The target is a TIGR02444 family protein, and the site studied here is a largely helical surface that mixes hydrophobic side chains with polar and charged ones. The binder is a nanobody. All structures and binding effects described here are computed, and none has been measured.

Target sequence: MNLLNGDDFWLFACDLYSKGDMQTRLLDYQNQQGKNVNLCLLLYYLDSLNLAISQAQLNELEQSIREFDQQVLKPLRATRAYLKANQTEIADYAVIRKELLSAELKLEKQQQQMLVEKMNTLTLEPNSRATNVMLYVGEL

Starting nanobody sequence: QLQLVESGGGLVQAGGSMRLSCAASRNDEFIVMGWHRQAPGKQRELVAKIIETRTDYADSVKGRFTISRDNTKNTVYLQMNSLKVEDTAVYYCAAFIMFDHERYWGQGTQVTVSS

In silico complex, binder last:
Amino acid sequence: MNLLNGDDFWLFACDLYSKGDMQTRLLDYQNQQGKNVNLCLLLYYLDSLNLAISQAQLNELEQSIREFDQQVLKPLRATRAYLKANQTEIADYAVIRKELLSAELKLEKQQQQMLVEKMNTLTLEPNSRATNVMLYVGEL
Amino acid sequence: QLQLVESGGGLVQAGGSMRLSCAASRNDEFIVMGWHRQAPGKQRELVAKIIETRTDYADSVKGRFTISRDNTKNTVYLQMNSLKVEDTAVYYCAAFIMFDHERYWGQGTQVTVSS
């Protein structure tokens, strides 16, 4: 069963992330609670489609990306952050940053595909009142 | 330092047309680019944005303004037709790269629509 398209999710995610108040909220979830931004974006996307997941299904999504996030994306994000903080000591910083971010963007999109593929193995329930992000980040 | 440079603003009569351009000083791949405007005494508001091929517009400009981009030149355009006095504002180009956590703004270009 093929419910979601990865390209459609990517466009939704870029649009949502481009909103300044939403970007801040997503980064707060990441920085204060350790939550995965791509998973948060998927959960907002599911809300927009009036689909609800269970806690067990959320756990499956989280597990499906854990190793890739730990081994690939977290180290890459940390490397970019270090280079930015020390940019005056890095020859050719602007070029290096651009190349690293370009590679990261492709890998972030791959993590989104991994989530879509896993999500498409799940049977979701229609729910016009879905607030799936609340399952992941909890009540504010 | 990455910079966004706007051009094309100026004075135009109501009912006229004008095209704004915005070019990045580096060859970065922006995922989202757009235009905002700020009229005197008002808050900056989104006018139009483009995300890859998807475009969104403020209700006040739909049907009159068209955003487009040329990825080979890393440039975004705003074609403004049927201009009204209330379109008078400083127009700002904005861009960001997904997951970069920073937003980039131009210095702004004045558009003045006279009756």

Residues are numbered sequentially along each chain, without an antibody scheme. The starting nanobody meets the site with its three loops, CDR1, CDR2 and CDR3. Each candidate makes one or two swaps in the parent, the best design up to that point.

With threonine in place of Ile97 and glycine in place of Met98, both in CDR3, the nanobody is predicted to bind more loosely. Ile97 rests on target Leu101 and Leu105, and Met98 on target Trp10, Ala13, Cys14 and Tyr17, whereas their replacements only graze the surface. Lost hydrophobic packing is a plausible cause, and the parent stands.

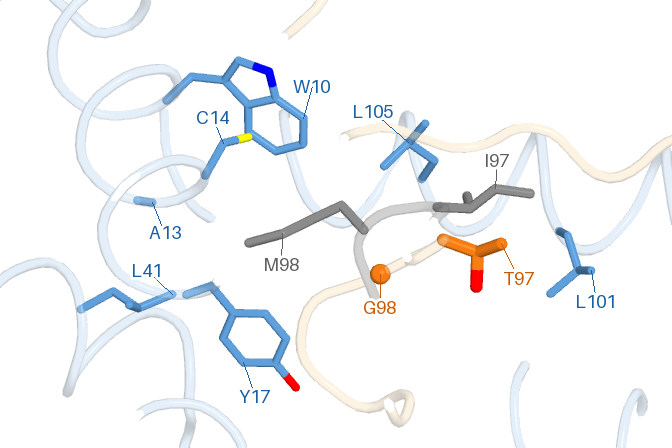
Threonine for Ile97 and glycine for Met98 near target Trp10, Tyr17 and Leu105, with old side chains gray, new ones orange and target residues blue. Each close-up shows one of several predicted models, with close polar atoms joined by dashes; some don't hold up in repeat predictions, and the text doesn't count them.

Histidine in place of Phe96, with glycine in place of Met98, makes a worse predicted binder. His96 keeps the phenylalanine's contact with target Ser18 but leaves Tyr17, and glycine again gives up the methionine's packing. Both swaps thin the cover over target Tyr17, which may explain the decline. Neither is kept.

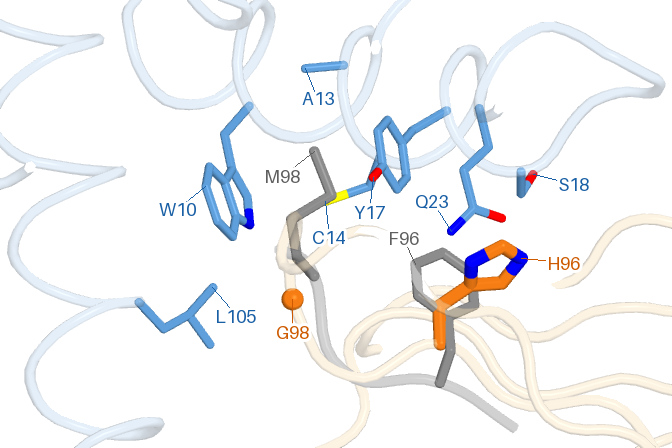
Histidine for Phe96 and glycine for Met98 near target Trp10, Tyr17 and Ser18.

The candidate with isoleucine in place of Phe96 and threonine in place of Ile97 is predicted to perform better than the parent. Locally it loses packing, on target Tyr17 at position 96 and on target Leu101 and Leu105 at position 97. In CDR1, however, Asp28 gains a salt bridge to target Arg97 and contact with Leu101, while binder Asn27 meets target Lys98. These gains may outweigh the losses, though neither swap can be credited alone. This candidate becomes the parent.

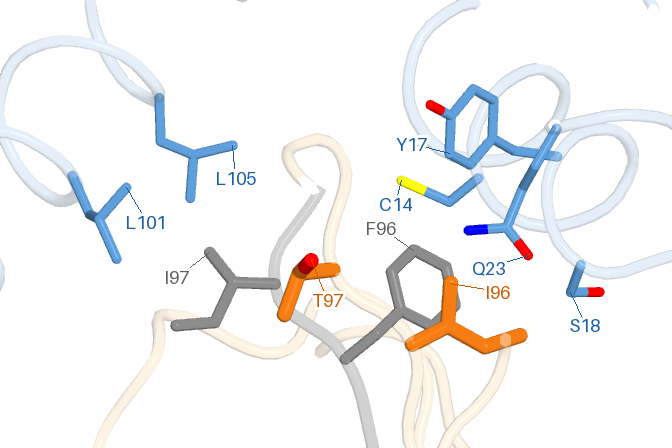
Isoleucine for Phe96 and threonine for Ile97 near target Tyr17, Ser18 and Leu101.

Introducing tyrosine in place of Ile31 in CDR1 and isoleucine in place of His101 in CDR3 brings a steep decline in predicted binding. In the parent, Ile31 nestles against target Trp10, Cys14 and Tyr17, and His101 against target Leu27. Tyrosine may be too bulky, but the candidate cannot be placed reliably, so its contacts are unknown. It is discarded.

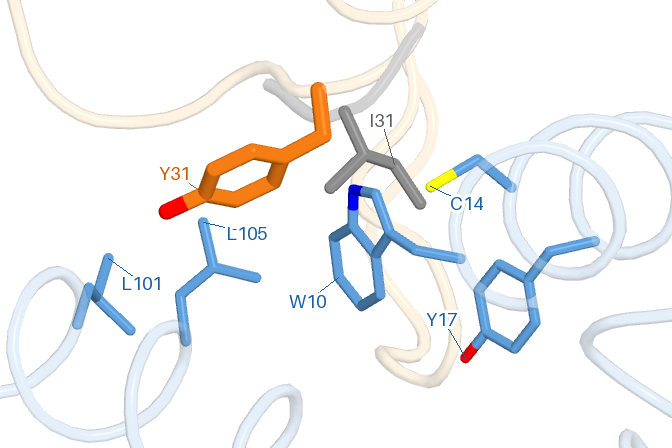
Tyrosine for Ile31, laid onto the parent's pose, near target Trp10, Cys14 and Tyr17.

With glutamate in place of Asp28, the modelled hold on the target loosens. The salt bridge to target Arg97 survives, but the contact with Leu101 does not. Since the charge is unchanged, the shorter side chain seems to fit better, and aspartate stays.

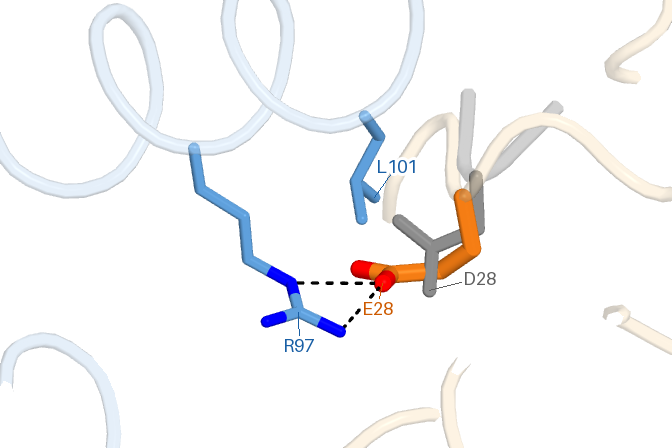
Glutamate for Asp28 beside target Arg97 and Leu101.

Given glutamine in place of Val32 and asparagine in place of Ile96, the nanobody is expected to bind far more loosely. Val32, in CDR1, lies against target Cys14 and Ser18, and Ile96 also leans on that serine. Burying polar amides here could be costly, although no dependable model of the complex emerges to support this. The parent is retained.

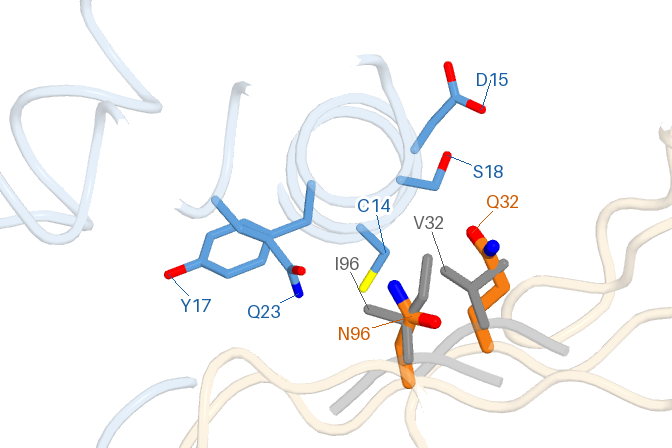
Glutamine for Val32 and asparagine for Ile96 near target Cys14 and Ser18.

Threonine in place of Arg103, in CDR3, yields a better predicted binder. The arginine hydrogen-bonds to the backbone of target Ser18, while threonine bonds to target Gln23 through both backbone and side chain. A short hydroxyl-bearing residue may hold this arrangement at less cost than a long, flexible one. The swap is carried forward.

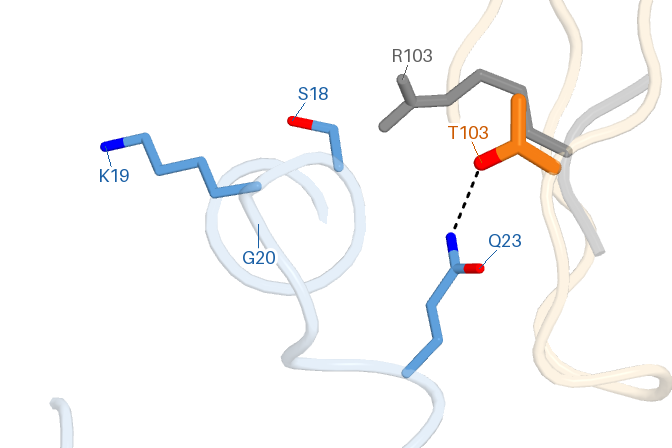
Threonine for Arg103 near target Ser18 and Gln23.

The candidate with serine in place of Lys49 and aspartate in place of Thr103 is computed to perform far worse than the parent. Lys49, in CDR2, forms a salt bridge with target Asp15 and a hydrogen bond with Ser18, and binder Thr103 engages target Gln23. Serine cannot supply that charge pairing, but the candidate's placement is too uncertain to apportion blame. Both swaps are dropped.

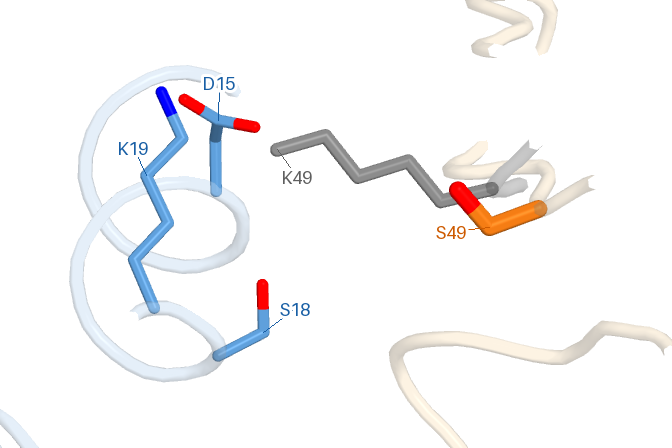
Serine for Lys49 near target Asp15, Ser18 and Lys19.

Putting leucine in place of Ile96 produces a decline in predicted binding. Both isomers touch target Tyr17 and Ser18, and leucine also reaches Gln23, while binder Ile31 loses target Tyr17. These contacts do not clearly explain the result, though branching may matter. Isoleucine remains.

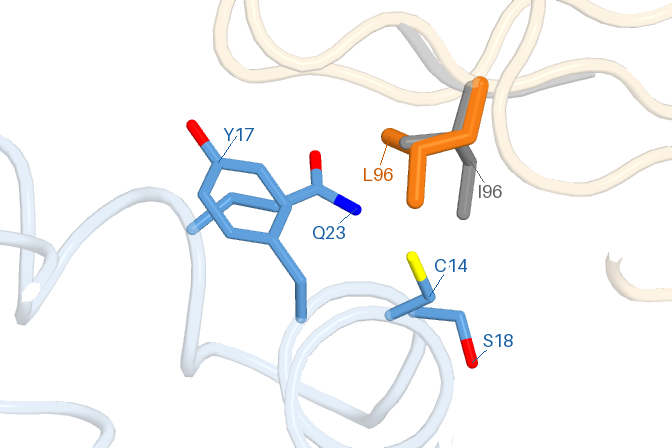
Leucine for Ile96 near target Tyr17, Ser18 and Gln23.

With glutamine in place of both Asp28 and Phe99, the predicted hold loosens greatly. The swaps remove the charge that pairs with target Arg97 and the CDR3 ring that lies across target Arg80, Leu101, Glu104 and Leu105. Either loss could matter, and there is no trustworthy structure to distinguish them. The parent is unchanged.

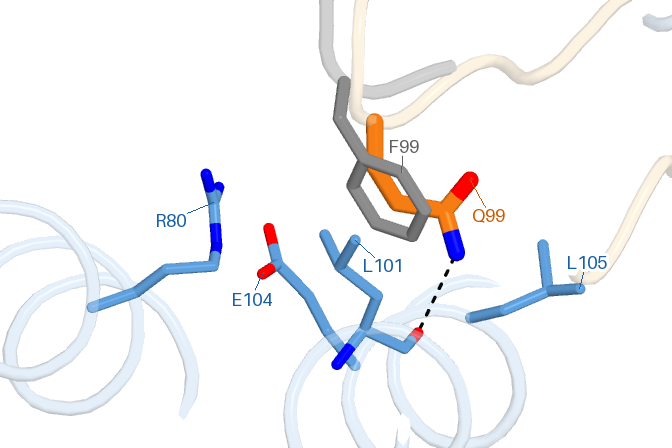
Glutamine for Phe99 near target Arg80, Leu101, Glu104 and Leu105.

When isoleucine in place of Phe99 is the only swap, the nanobody is predicted to bind more loosely. Isoleucine retains target Arg80, Leu101 and Glu104 but misses Leu105, and binder Asp100 loses its salt bridge to target Lys84. Hydrophobicity alone seems insufficient without the ring's breadth, so phenylalanine stays.

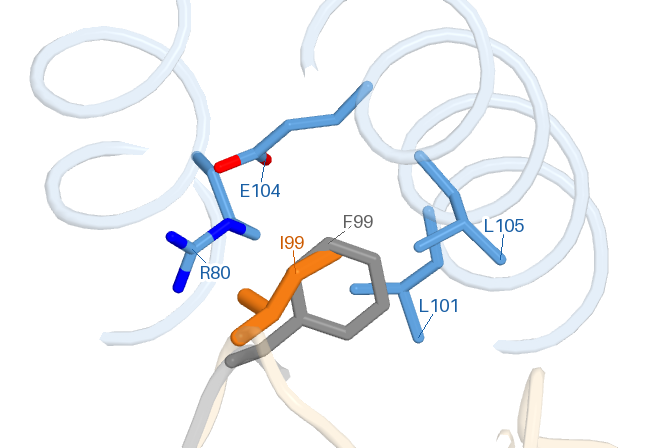
Isoleucine for Phe99 near target Arg80, Leu101, Glu104 and Leu105.

Tyrosine in place of Lys49, with lysine in place of Met98, makes a far worse predicted binder. The nanobody shifts, and Tyr49 offers target Asp15 only a hydrogen bond instead of a salt bridge. At position 98, packing on target Trp10 gives way to a positive charge close to target Arg80. Weaker attraction and new repulsion may both contribute, and the candidate is set aside.

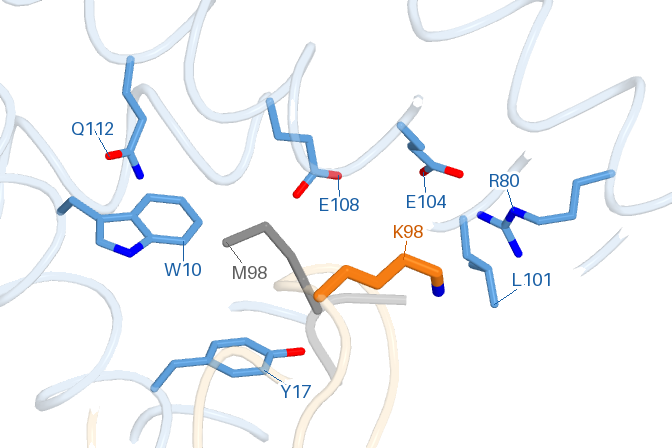
Lysine for Met98 near target Trp10, Arg80, Leu101 and Glu104.

The candidate with alanine in place of Glu29 and serine in place of Thr103 is expected to perform worse than the parent. Glu29, in CDR1, spans target Leu101, Ser102 and Leu105, of which alanine reaches only Leu101. Serine keeps the side-chain hydrogen bond to target Gln23 but not the backbone one. Either shortening could be responsible, and neither is retained.

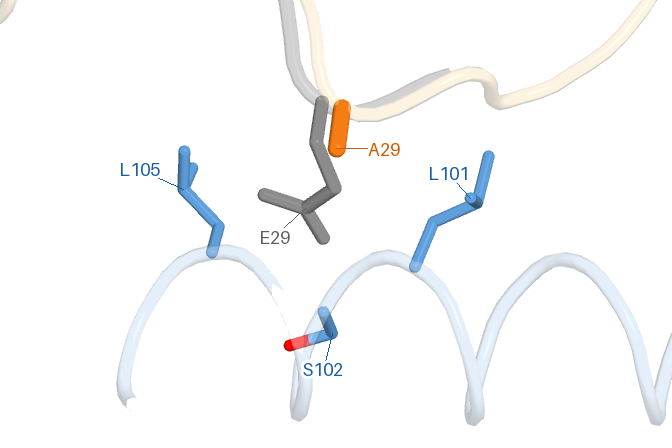
Alanine for Glu29 near target Leu101, Ser102 and Leu105.

Introducing glycine in place of Met98 and tyrosine in place of Asp100 brings an improvement in predicted binding. The methionine's contact with target Trp10 and the aspartate's salt bridge to target Lys84 disappear, and the nanobody settles into a shifted position. Tyr100 fits against target Gln30, Val37, Arg77 and Glu108. It hydrogen-bonds to Arg77 and the Val37 backbone, and its own backbone bonds to target Tyr17. Glycine, present in earlier unsuccessful pairs, may here let the loop accommodate the ring, though the swaps are not tested separately. Both pass into the parent.

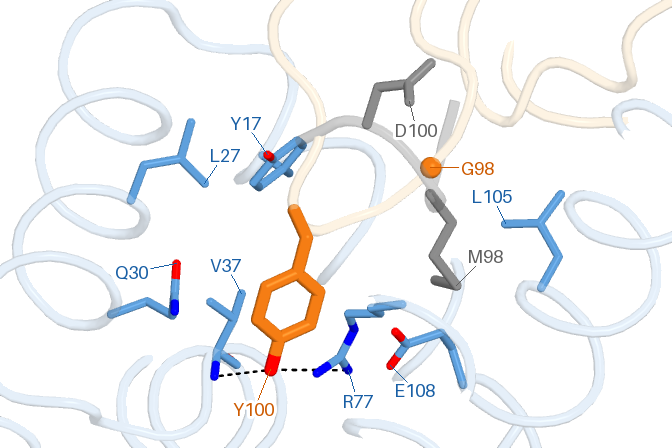
Glycine for Met98 and tyrosine for Asp100, with the old binder laid onto the new pose, near target Tyr17, Gln30, Val37 and Arg77.

With arginine in place of Thr103, the computed hold loosens. The hydrogen bonds to target Gln23 give way to bonding with the backbone of target Ser18. This mirrors the earlier swap and suggests that the preference for threonine survives the shift in position. Threonine is kept.

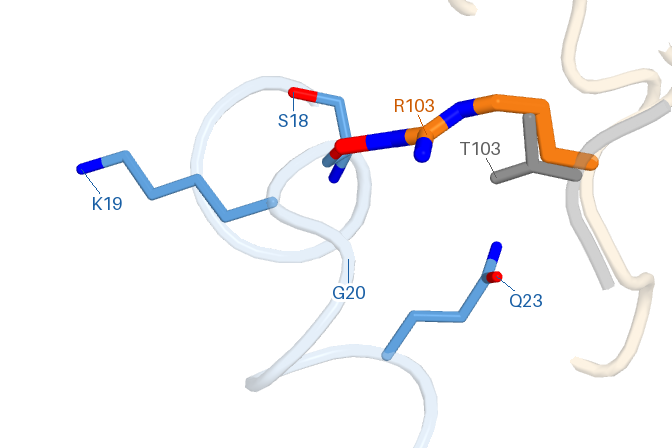
Arginine for Thr103 near target Ser18 and Gln23.

The best design overall carries Ile96, Thr97, Gly98, Tyr100 and Thr103 as its changes, all in CDR3. It is predicted to bind far better than the starting nanobody, and its interface is modelled with confidence.

Final nanobody sequence: QLQLVESGGGLVQAGGSMRLSCAASRNDEFIVMGWHRQAPGKQRELVAKIIETRTDYADSVKGRFTISRDNTKNTVYLQMNSLKVEDTAVYYCAAITGFYHETYWGQGTQVTVSS

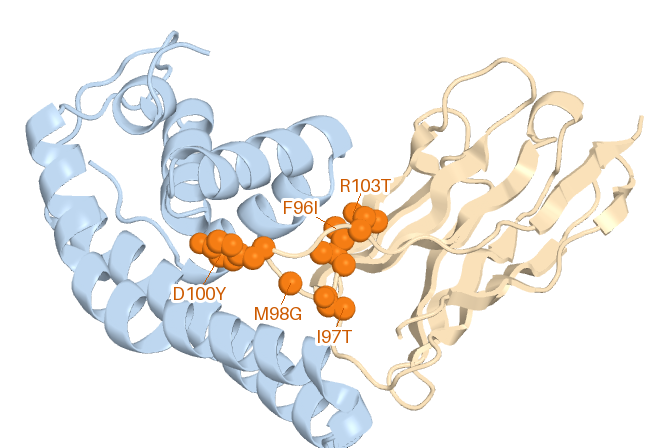
The whole final complex, with the target pale blue, the binder pale orange and side chains that differ from the start as orange spheres.

The predictions favor an aromatic center in CDR3. Binder Phe99 ends up against target Trp10, Ala13, Cys14, Tyr17 and Leu41, while binder Tyr100 combines packing with hydrogen bonding around target Val37 and Arg77. Compact, branched hydrophobic residues at binder positions 31, 32 and 96 cover the target helix bearing Cys14 and Ser18. Around this core, the favored design pairs a positive Lys49 with target Asp15, a short acidic Asp28 with target Arg97, and a hydrogen-bonding Thr103 with target Gln23.

Single swaps argue against glutamate at binder position 28, leucine at 96, isoleucine at 99 and arginine at 103. Less certainly, because the evidence comes from pairs, the predictions disfavor polar amides at the hydrophobic positions, extra bulk at 31, loss of the charge at 49, and a positive charge beside target Arg80. Glycine at binder position 98 is favored only in the company of Tyr100.